Student: What chemical problem does this site on the toxin CcdB pose?

Tutor: It mixes greasy side chains with charged ones and exposed backbone. A binder has to cover the nonpolar patches without stranding polar groups away from water.

Student: The target sequence is: MQYDVFDNPSPRTRDTYPYVLDIQSDLLRSLPTRMVAPLAATSLAASQLPSRLCPVIPINGRKLTLVPFEAAPLDKRFLKKSIANAKNRADDIVAAMDAVISGI

The starting minibinder is: MTLFEKLEKAGKEAIEKAKTPEEKEKAKRAYYRYYKGLEMAYRRALAGEGYNEHSFLSSEELKEIINQ

The two are predicted to dock like this:
């Protein structure tokens, strides 16, 4: 479901990006993939990204940074159990994604 | 069939299924956002900049997903 948060299925990047955020509309649920953007640990040194484009989102008491520039499709079979849903931050998430998609 | 081709089909189906102007606009917007996100990911894949330890997905991982 849109705004669901999942554990990052990739062991390689899981320390930097513990979770991924599903940003895909459910109108496109027939696709074998979900468009996700990673949620970075707040200690990420790559925080040189503009702060307006990378909002901080609390997930289960942990502060994480959305990284829209890293949005990518993932096979939905890797996205099994949602651990949270960030729909209460939908306006900030959409604004950040729209800004990145449109360019600055 | 590439992911771009699958997206085009899914987007057309969602727009065609819309029963109201509001639903049609939502379907068009959903298609546009996914298309632009996929285009952005594809450009990263084409850049051929090798694996970066801070990249969420490598260029090769993105190519595999897009060209399934």
């Amino acid at each position: 479901m849109q705004y669901d948060v999942f554990d990052n299925p990739s062991p390689r990047t899981r320390d930097t990006y513990p979770y991924v955020l599903d940003i895909q509309s459910d109108l496109l649920r027939s696709l074998p993939t979900r468009m996700v953007a990673p949620l970075a640990a707040t200690s990420l040194a790559a925080s040189q990204l503009p702060s307006r484009l990378c909002p901080v989102i609390p997930i289960n008491g942990r502060k994480l940074t959305l990284v829209p520039f890293e949005a990518a499709p993932l096979d939905k079979r890797f996205l099994k159990k949602s651990i949270a849903n960030a729909k209460n931050r939908a306006d900030d998430i959409v604004a950040a994604m729209d800004a990145v998609i449109s360019g600055i | 069939m590439t992911l771009f081709e699958k997206l085009e089909k899914a987007g057309k189906e969602a727009i065609e299924k819309a029963k109201t102007p509001e639903e049609k606009e939502k379907a068009k917007r959903a298609y546009y956002r996914y298309y632009k996100g996929l285009e952005m990911a594809y450009r990263r894949a084409l850049a051929g900049e090798g694996y970066n330890e801070h990249s969420f997905l490598s260029s090769e991982e993105l190519k595999e997903i897009i060209n399934q």

How are its variants assessed?

Tutor: Every structure, and every verdict of stronger, weaker or unchanged binding, is computed rather than measured. Each variant mutates the binder and is compared with the baseline, the best design so far.

Student: What happens with alanine 10 to serine and glutamate 13 to asparagine, in the first helix?

Tutor: The pair is computed to be neutral, so the baseline stays. Ser10 keeps alanine's contact with target Leu31 and adds a hydrogen bond to target Ser30, while Asn13 gives up a faint contact there. An exposed hydrogen bond may gain little, since water already offers one.

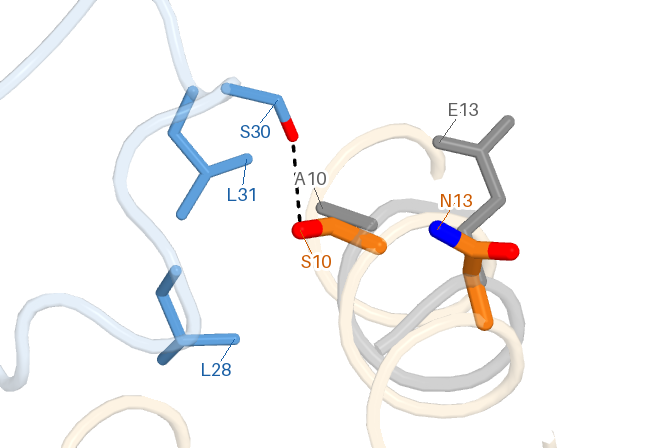
Alanine 10 to serine and glutamate 13 to asparagine near target Ser30 and Leu31, with old side chains gray, new ones orange and target residues blue. In every panel, a dashed line is a polar contact in that particular model; some don't hold up in repeat predictions, and the text doesn't count them.

Student: And lysine 6 to phenylalanine, with alanine 27 to glutamate and alanine 30 to serine in the second helix?

Tutor: That underperforms badly in silico, with no reliable placement of the binder. Lys6 lies against target Pro32 in the baseline, and both alanines skim target Leu27. Polar groups may suit that leucine poorly, but the cause is unresolved.

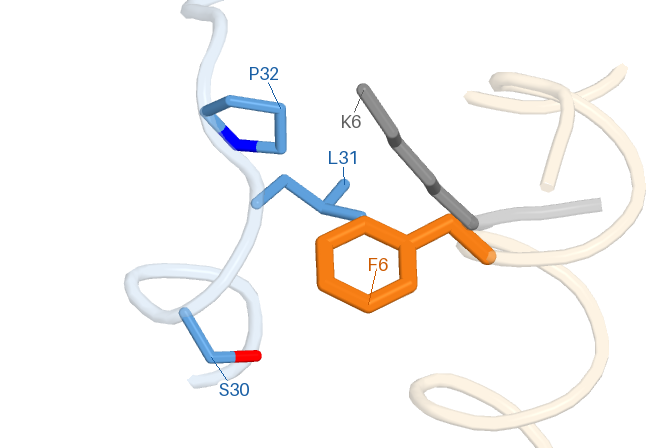
Lysine 6 to phenylalanine beside target Ser30, Leu31 and Pro32.

Student: What about leucine 38 to glycine, serine 55 to tyrosine in the loop, and glutamate 61 to lysine in the third helix?

Tutor: These are computed to be strongly unfavorable, and the binding mode becomes uncertain. Glycine removes the side chain covering target Pro73, tyrosine adds bulk near target Arg12, and lysine replaces that arginine's salt-bridge partner with a like charge. Any could contribute.

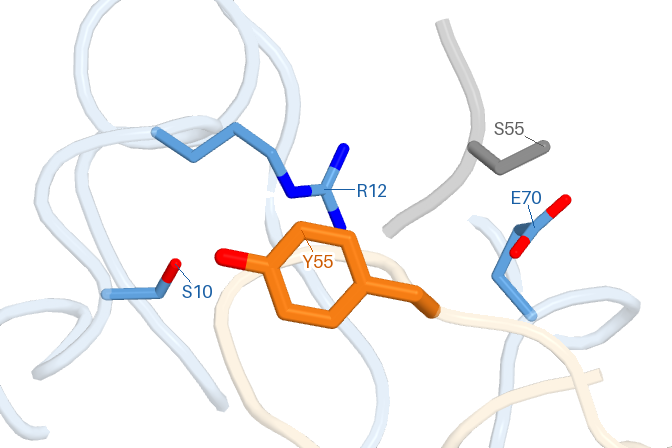
Serine 55 to tyrosine, overlaid on the earlier pose, near target Ser10, Arg12 and Glu70.

Student: Suppose we take leucine 3 to histidine, glycine 37 to lysine and arginine 44 to isoleucine.

Tutor: The variant underperforms severely in silico and has no dependable pose. In the baseline, Leu3 meets target Thr33 and Pro73, and Arg44 hydrogen-bonds to the backbone of target Phe69 and Ala71, which isoleucine's side chain cannot do. Lys37 might also push a charge against target Met35.

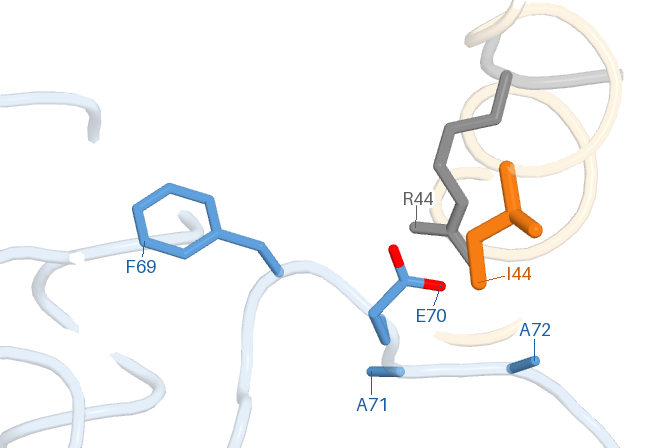
Arginine 44 to isoleucine, overlaid on the earlier pose, beside target Phe69, Glu70 and Ala71.

Student: How do tyrosine 34 to glutamate and leucine 62 to arginine fare?

Tutor: In silico, they come out about level and are not kept. Glu34 loses tyrosine's hydrogen bond to target Thr33 but still reaches target Gln24, Leu28, Leu31 and Met35. Arg62 loses only a marginal contact. Binder Leu3, Leu7 and Leu38 gain contacts, perhaps compensating.

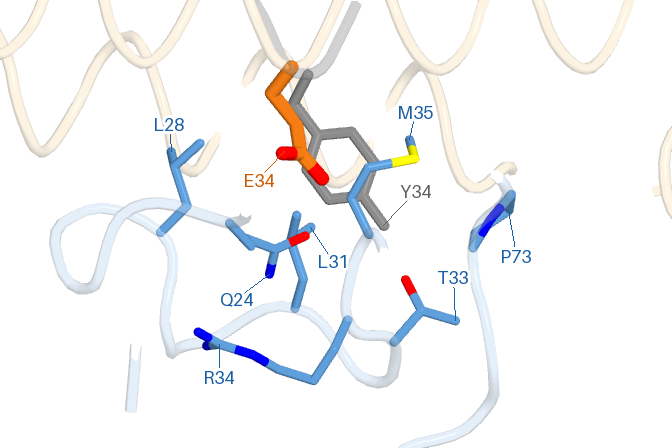
Tyrosine 34 to glutamate among target Gln24, Leu28, Leu31, Thr33 and Met35.

Student: And lysine 24 to arginine, tyrosine 42 to glutamate and glycine 50 to alanine?

Tutor: Their computed effect is neutral, leaving the baseline in place. None of these second-helix and loop positions holds onto the target before or after, which probably explains the tolerance.

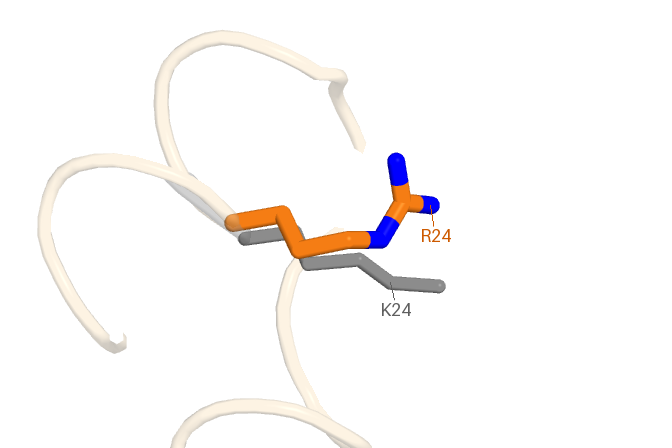
Lysine 24 to arginine, with no target residue close enough to draw.

Student: What of glycine 11 to alanine, alanine 30 to arginine and leucine 57 to lysine?

Tutor: The set is computed to be very unfavorable, and no trustworthy complex emerges. Gly11 and Ala30 sit near target Leu28, where larger residues may not fit. The loop's Leu57 covers target Ala72 and Leu74, an unlikely home for a charge.

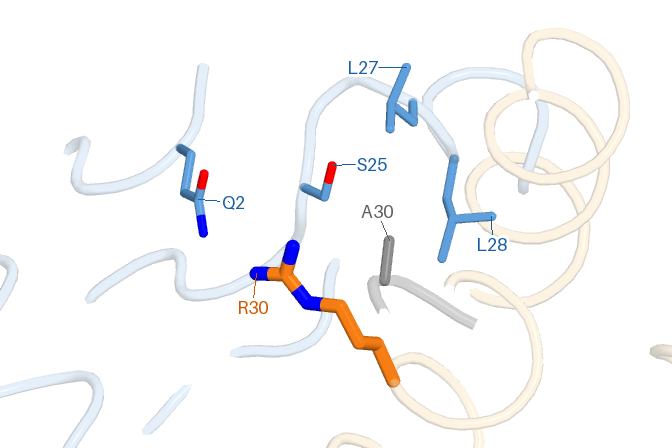
Alanine 30 to arginine, overlaid on the earlier pose, near target Ser25, Leu27 and Leu28.

Student: What comes of glycine 37 to leucine and histidine 54 to serine?

Tutor: This variant outperforms in silico and becomes the baseline. Where glycine hardly reaches target Met35, Leu37 nestles against both it and target Ile101. Ser54 retains the backbone hydrogen bond to target Tyr17. Filling a nonpolar gap with a good helix former is a plausible reason, though neither mutation is tested alone.

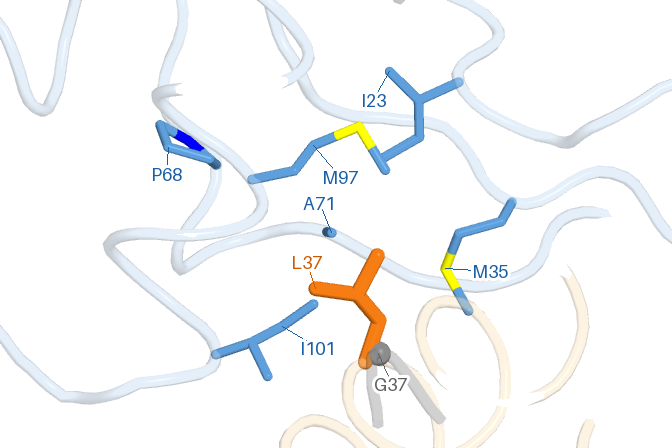
Glycine 37 to leucine among target Met35, Met97 and Ile101.

Student: Then alanine 14 to valine, glycine 50 to serine and isoleucine 65 to valine?

Tutor: Together they are computed to be favorable, and all are carried forward. Val14, in the first helix, turns a glancing contact with target Leu27 into real packing, which may supply the gain. Ser50 stays off the target, and Val65 preserves isoleucine's contact with target Pro73.

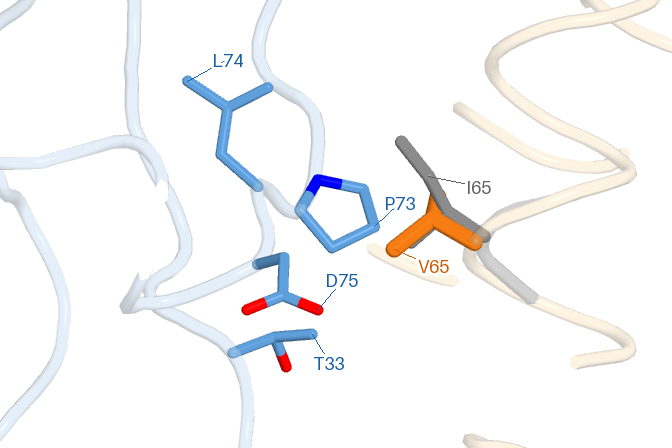
Isoleucine 65 to valine near target Thr33, Pro73 and Leu74.

Student: How about tyrosine 32 to isoleucine, alanine 41 to tyrosine and arginine 44 to tyrosine, all in the second helix?

Tutor: They underperform in silico. Tyr41 gains packing against target Ala72 and Pro73, but position 32 lets go of target Ile101, and position 44 loses its hydrogen bonds to the target backbone. Those losses seem to outweigh the new surface.

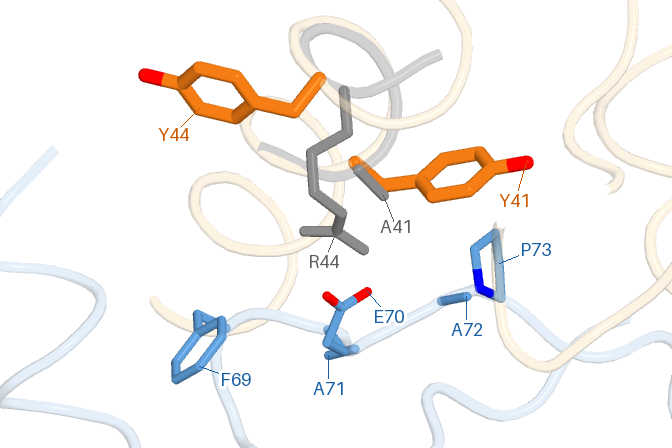
Alanine 41 to tyrosine and arginine 44 to tyrosine along target Phe69 to Pro73.

Student: And alanine 27 to glycine, leucine 38 to alanine and methionine 40 to isoleucine?

Tutor: That combination is computed to be unfavorable. Ala38 is too short for target Pro73 and only grazes target Met35. Ile40 keeps target Val100 but loses target Ile104, and Gly27 remains peripheral. Thinner nonpolar coverage is the likely cost.

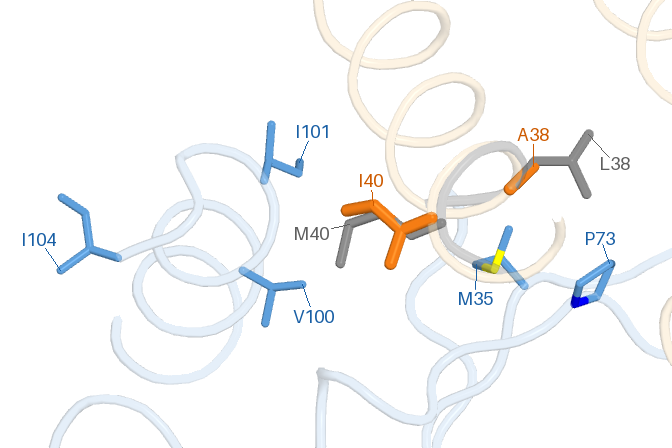
Methionine 40 to isoleucine and leucine 38 to alanine near target Met35, Pro73, Val100 and Ile104.

Student: What do leucine 3 to tyrosine and isoleucine 66 to leucine do?

Tutor: In silico, they underperform by a wide margin. Tyr3 keeps target Thr33 and Pro73 and even hydrogen-bonds to the threonine, while position 66 stays marginal. However, binder Lys6 and Leu7 lose target Pro32 and Leu28. The ring may displace the first helix, though the contacts hardly explain so large a drop.

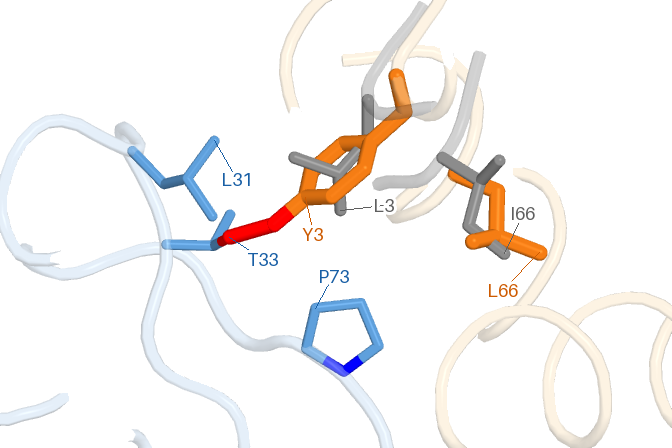
Leucine 3 to tyrosine and isoleucine 66 to leucine near target Thr33 and Pro73.

Student: What about leucine 7 to alanine, tyrosine 31 to lysine and tyrosine 42 to asparagine?

Tutor: The result is computed to be favorable, making this the baseline. Ala7 gives up leucine's packing against target Leu28, position 31 still only brushes that residue, and position 42 remains off the interface. The contacts do not account for the improvement.

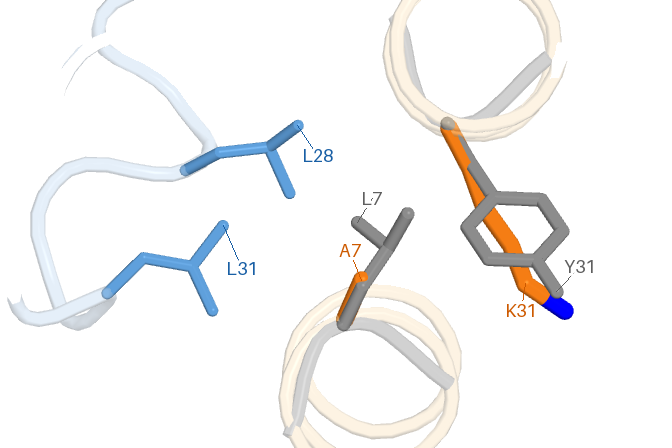
Leucine 7 to alanine and tyrosine 31 to lysine near target Leu28 and Leu31.

Student: And glutamate 61 to phenylalanine, valine 65 to leucine and glutamine 68 to threonine, toward the C-terminus?

Tutor: This variant greatly underperforms in silico. Phe61 trades the salt bridge with target Arg12 for target Leu74 and Phe78. Leu65 moves from target Pro73 to Leu74, and Thr68 loses faint contacts. Binder Leu57 comes off target Ala72 and Leu74, suggesting that the new greasy contacts displace useful ones.

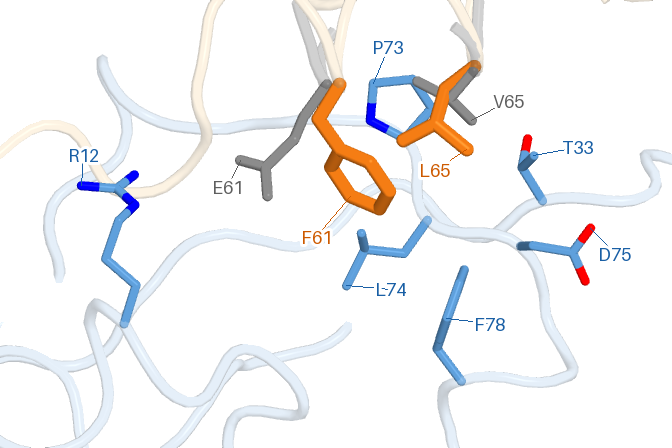
Valine 65 to leucine and glutamate 61 to phenylalanine near target Arg12, Pro73, Leu74 and Phe78.

Student: How does alanine 27 to glutamate fare with leucine 38 to arginine?

Tutor: The pairing is computed to be highly unfavorable. Glu27 stays at the fringe of target Leu27. Arg38 keeps target Pro73 but loses target Met35, and binder Leu3 and Lys6 lose their contacts too. A charge in this nonpolar patch may unsettle its neighbors.

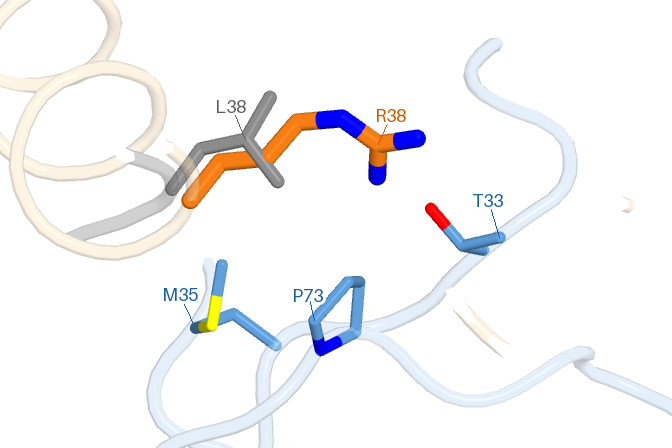
Leucine 38 to arginine near target Thr33, Met35 and Pro73.

Student: Take lysine 6 to alanine, tyrosine 34 to glutamate and glutamate 53 to proline.

Tutor: Here the design underperforms in silico. Ala6 no longer reaches target Pro32, and Glu34 keeps the target's leucines but loses Gln24, Thr33 and Met35. The loop's Pro53 stays marginal. Since Glu34 is tolerated in the earlier variant, its companions or the changed background may matter.

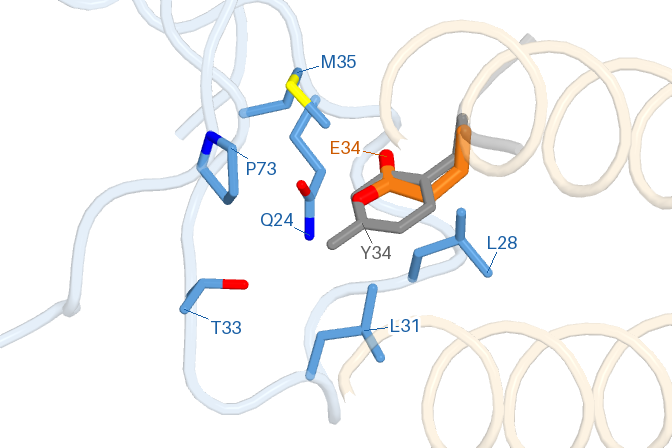
Tyrosine 34 to glutamate near target Leu28, Leu31, Thr33 and Met35.

Student: What happens with lysine 26 to leucine, arginine 33 to threonine and phenylalanine 56 to asparagine?

Tutor: They are computed to be sharply unfavorable. The loop's Phe56 sits among target Tyr17, Val20, Val36 and Pro38, its backbone bonded to target Arg12 and Glu70, whereas Asn56 holds nothing consistently. Thr33 on the binder loses arginine's salt bridge to target Asp98, and position 26 changes little. Emptying the hydrophobic pocket is probably costly, but it is not the only loss.

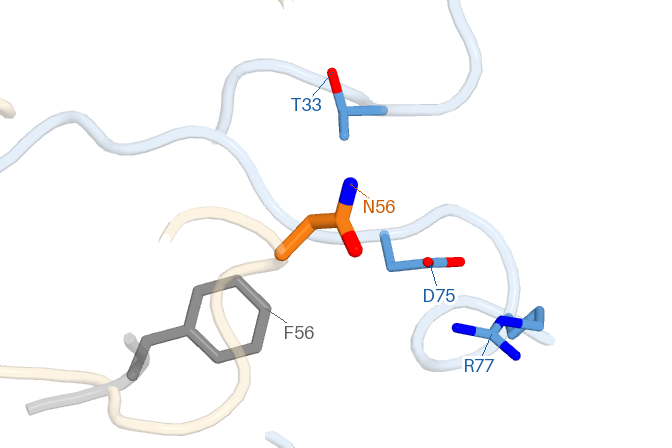
Phenylalanine 56 to asparagine, with the old binder overlaid on the new pose, near target Thr33, Asp75 and Arg77.

Student: And glycine 11 to proline, phenylalanine 56 to lysine and valine 65 to glutamine?

Tutor: The variant underperforms drastically in silico, without a credible docked arrangement. Lysine would bring charge into the phenylalanine's pocket, glutamine makes the contact with target Pro73 more polar, and proline could break the first helix. Their effects cannot be separated.

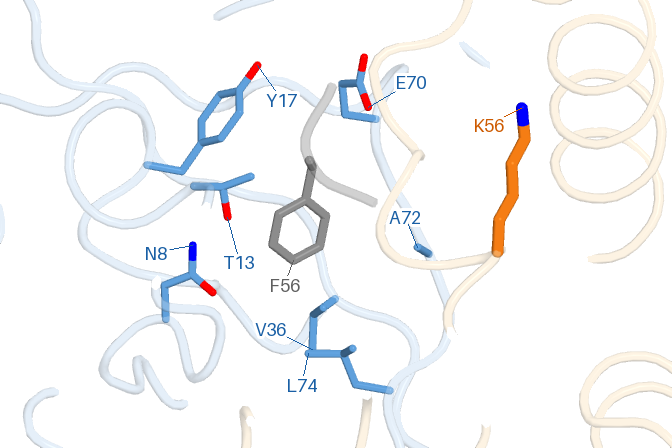
Phenylalanine 56 to lysine, overlaid on the earlier pose, near target Tyr17, Val36 and Glu70.

Student: What of tyrosine 32 to glutamine and glutamate 61 to glycine?

Tutor: These are computed to be unfavorable. Position 32 loses target Ile101 and position 61 loses its salt bridge to target Arg12. This fits the other substitutions at both positions, though glycine may also weaken the third helix.

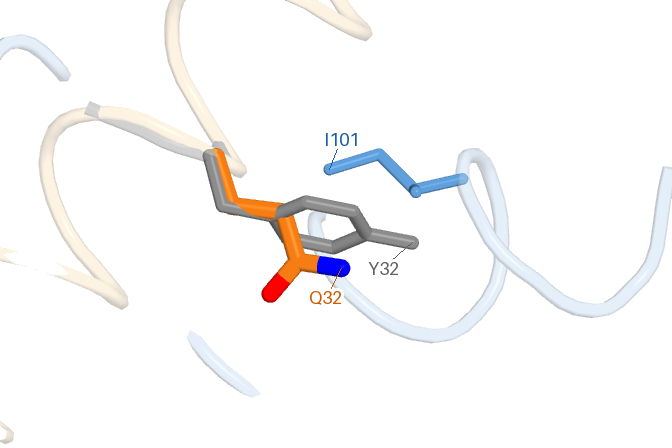
Tyrosine 32 to glutamine beside target Ile101.

Student: Which design is best overall?

Tutor: The one carrying Ala7, Val14, Lys31, Leu37, Asn42, Ser50, Ser54 and Val65. It far outperforms the start in silico, with a confidently predicted interface.

Its sequence is: MTLFEKAEKAGKEVIEKAKTPEEKEKAKRAKYRYYKLLEMANRRALAGESYNESSFLSSEELKEVINQ

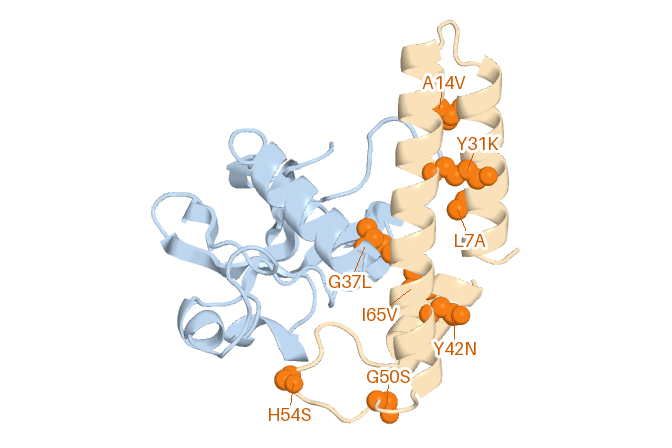
The final complex, with the target pale blue, the binder pale orange and side chains that differ from the start as orange spheres.

Student: So what does this target want from a binder?

Tutor: The predictions favor a well-fitted nonpolar surface, although grouped mutations leave individual credit uncertain. That means an aromatic ring at binder position 56 for the pocket by target Tyr17, and leucines at 37 and 38 around target Met35. They also favor aliphatic Leu3 and Val65 on target Pro73, Val14 on target Leu27 and Leu57 on target Leu74, with Tyr32 and Met40 along the target's C-terminal helix.

For polar partners, they favor binder Arg33 opposite target Asp98, Glu61 opposite target Arg12, and Arg44 along the backbone of target Phe69 to Ala71. They argue against charging or shrinking positions 38 and 56, enlarging position 3, and trading those polar anchors for extra hydrophobic contact.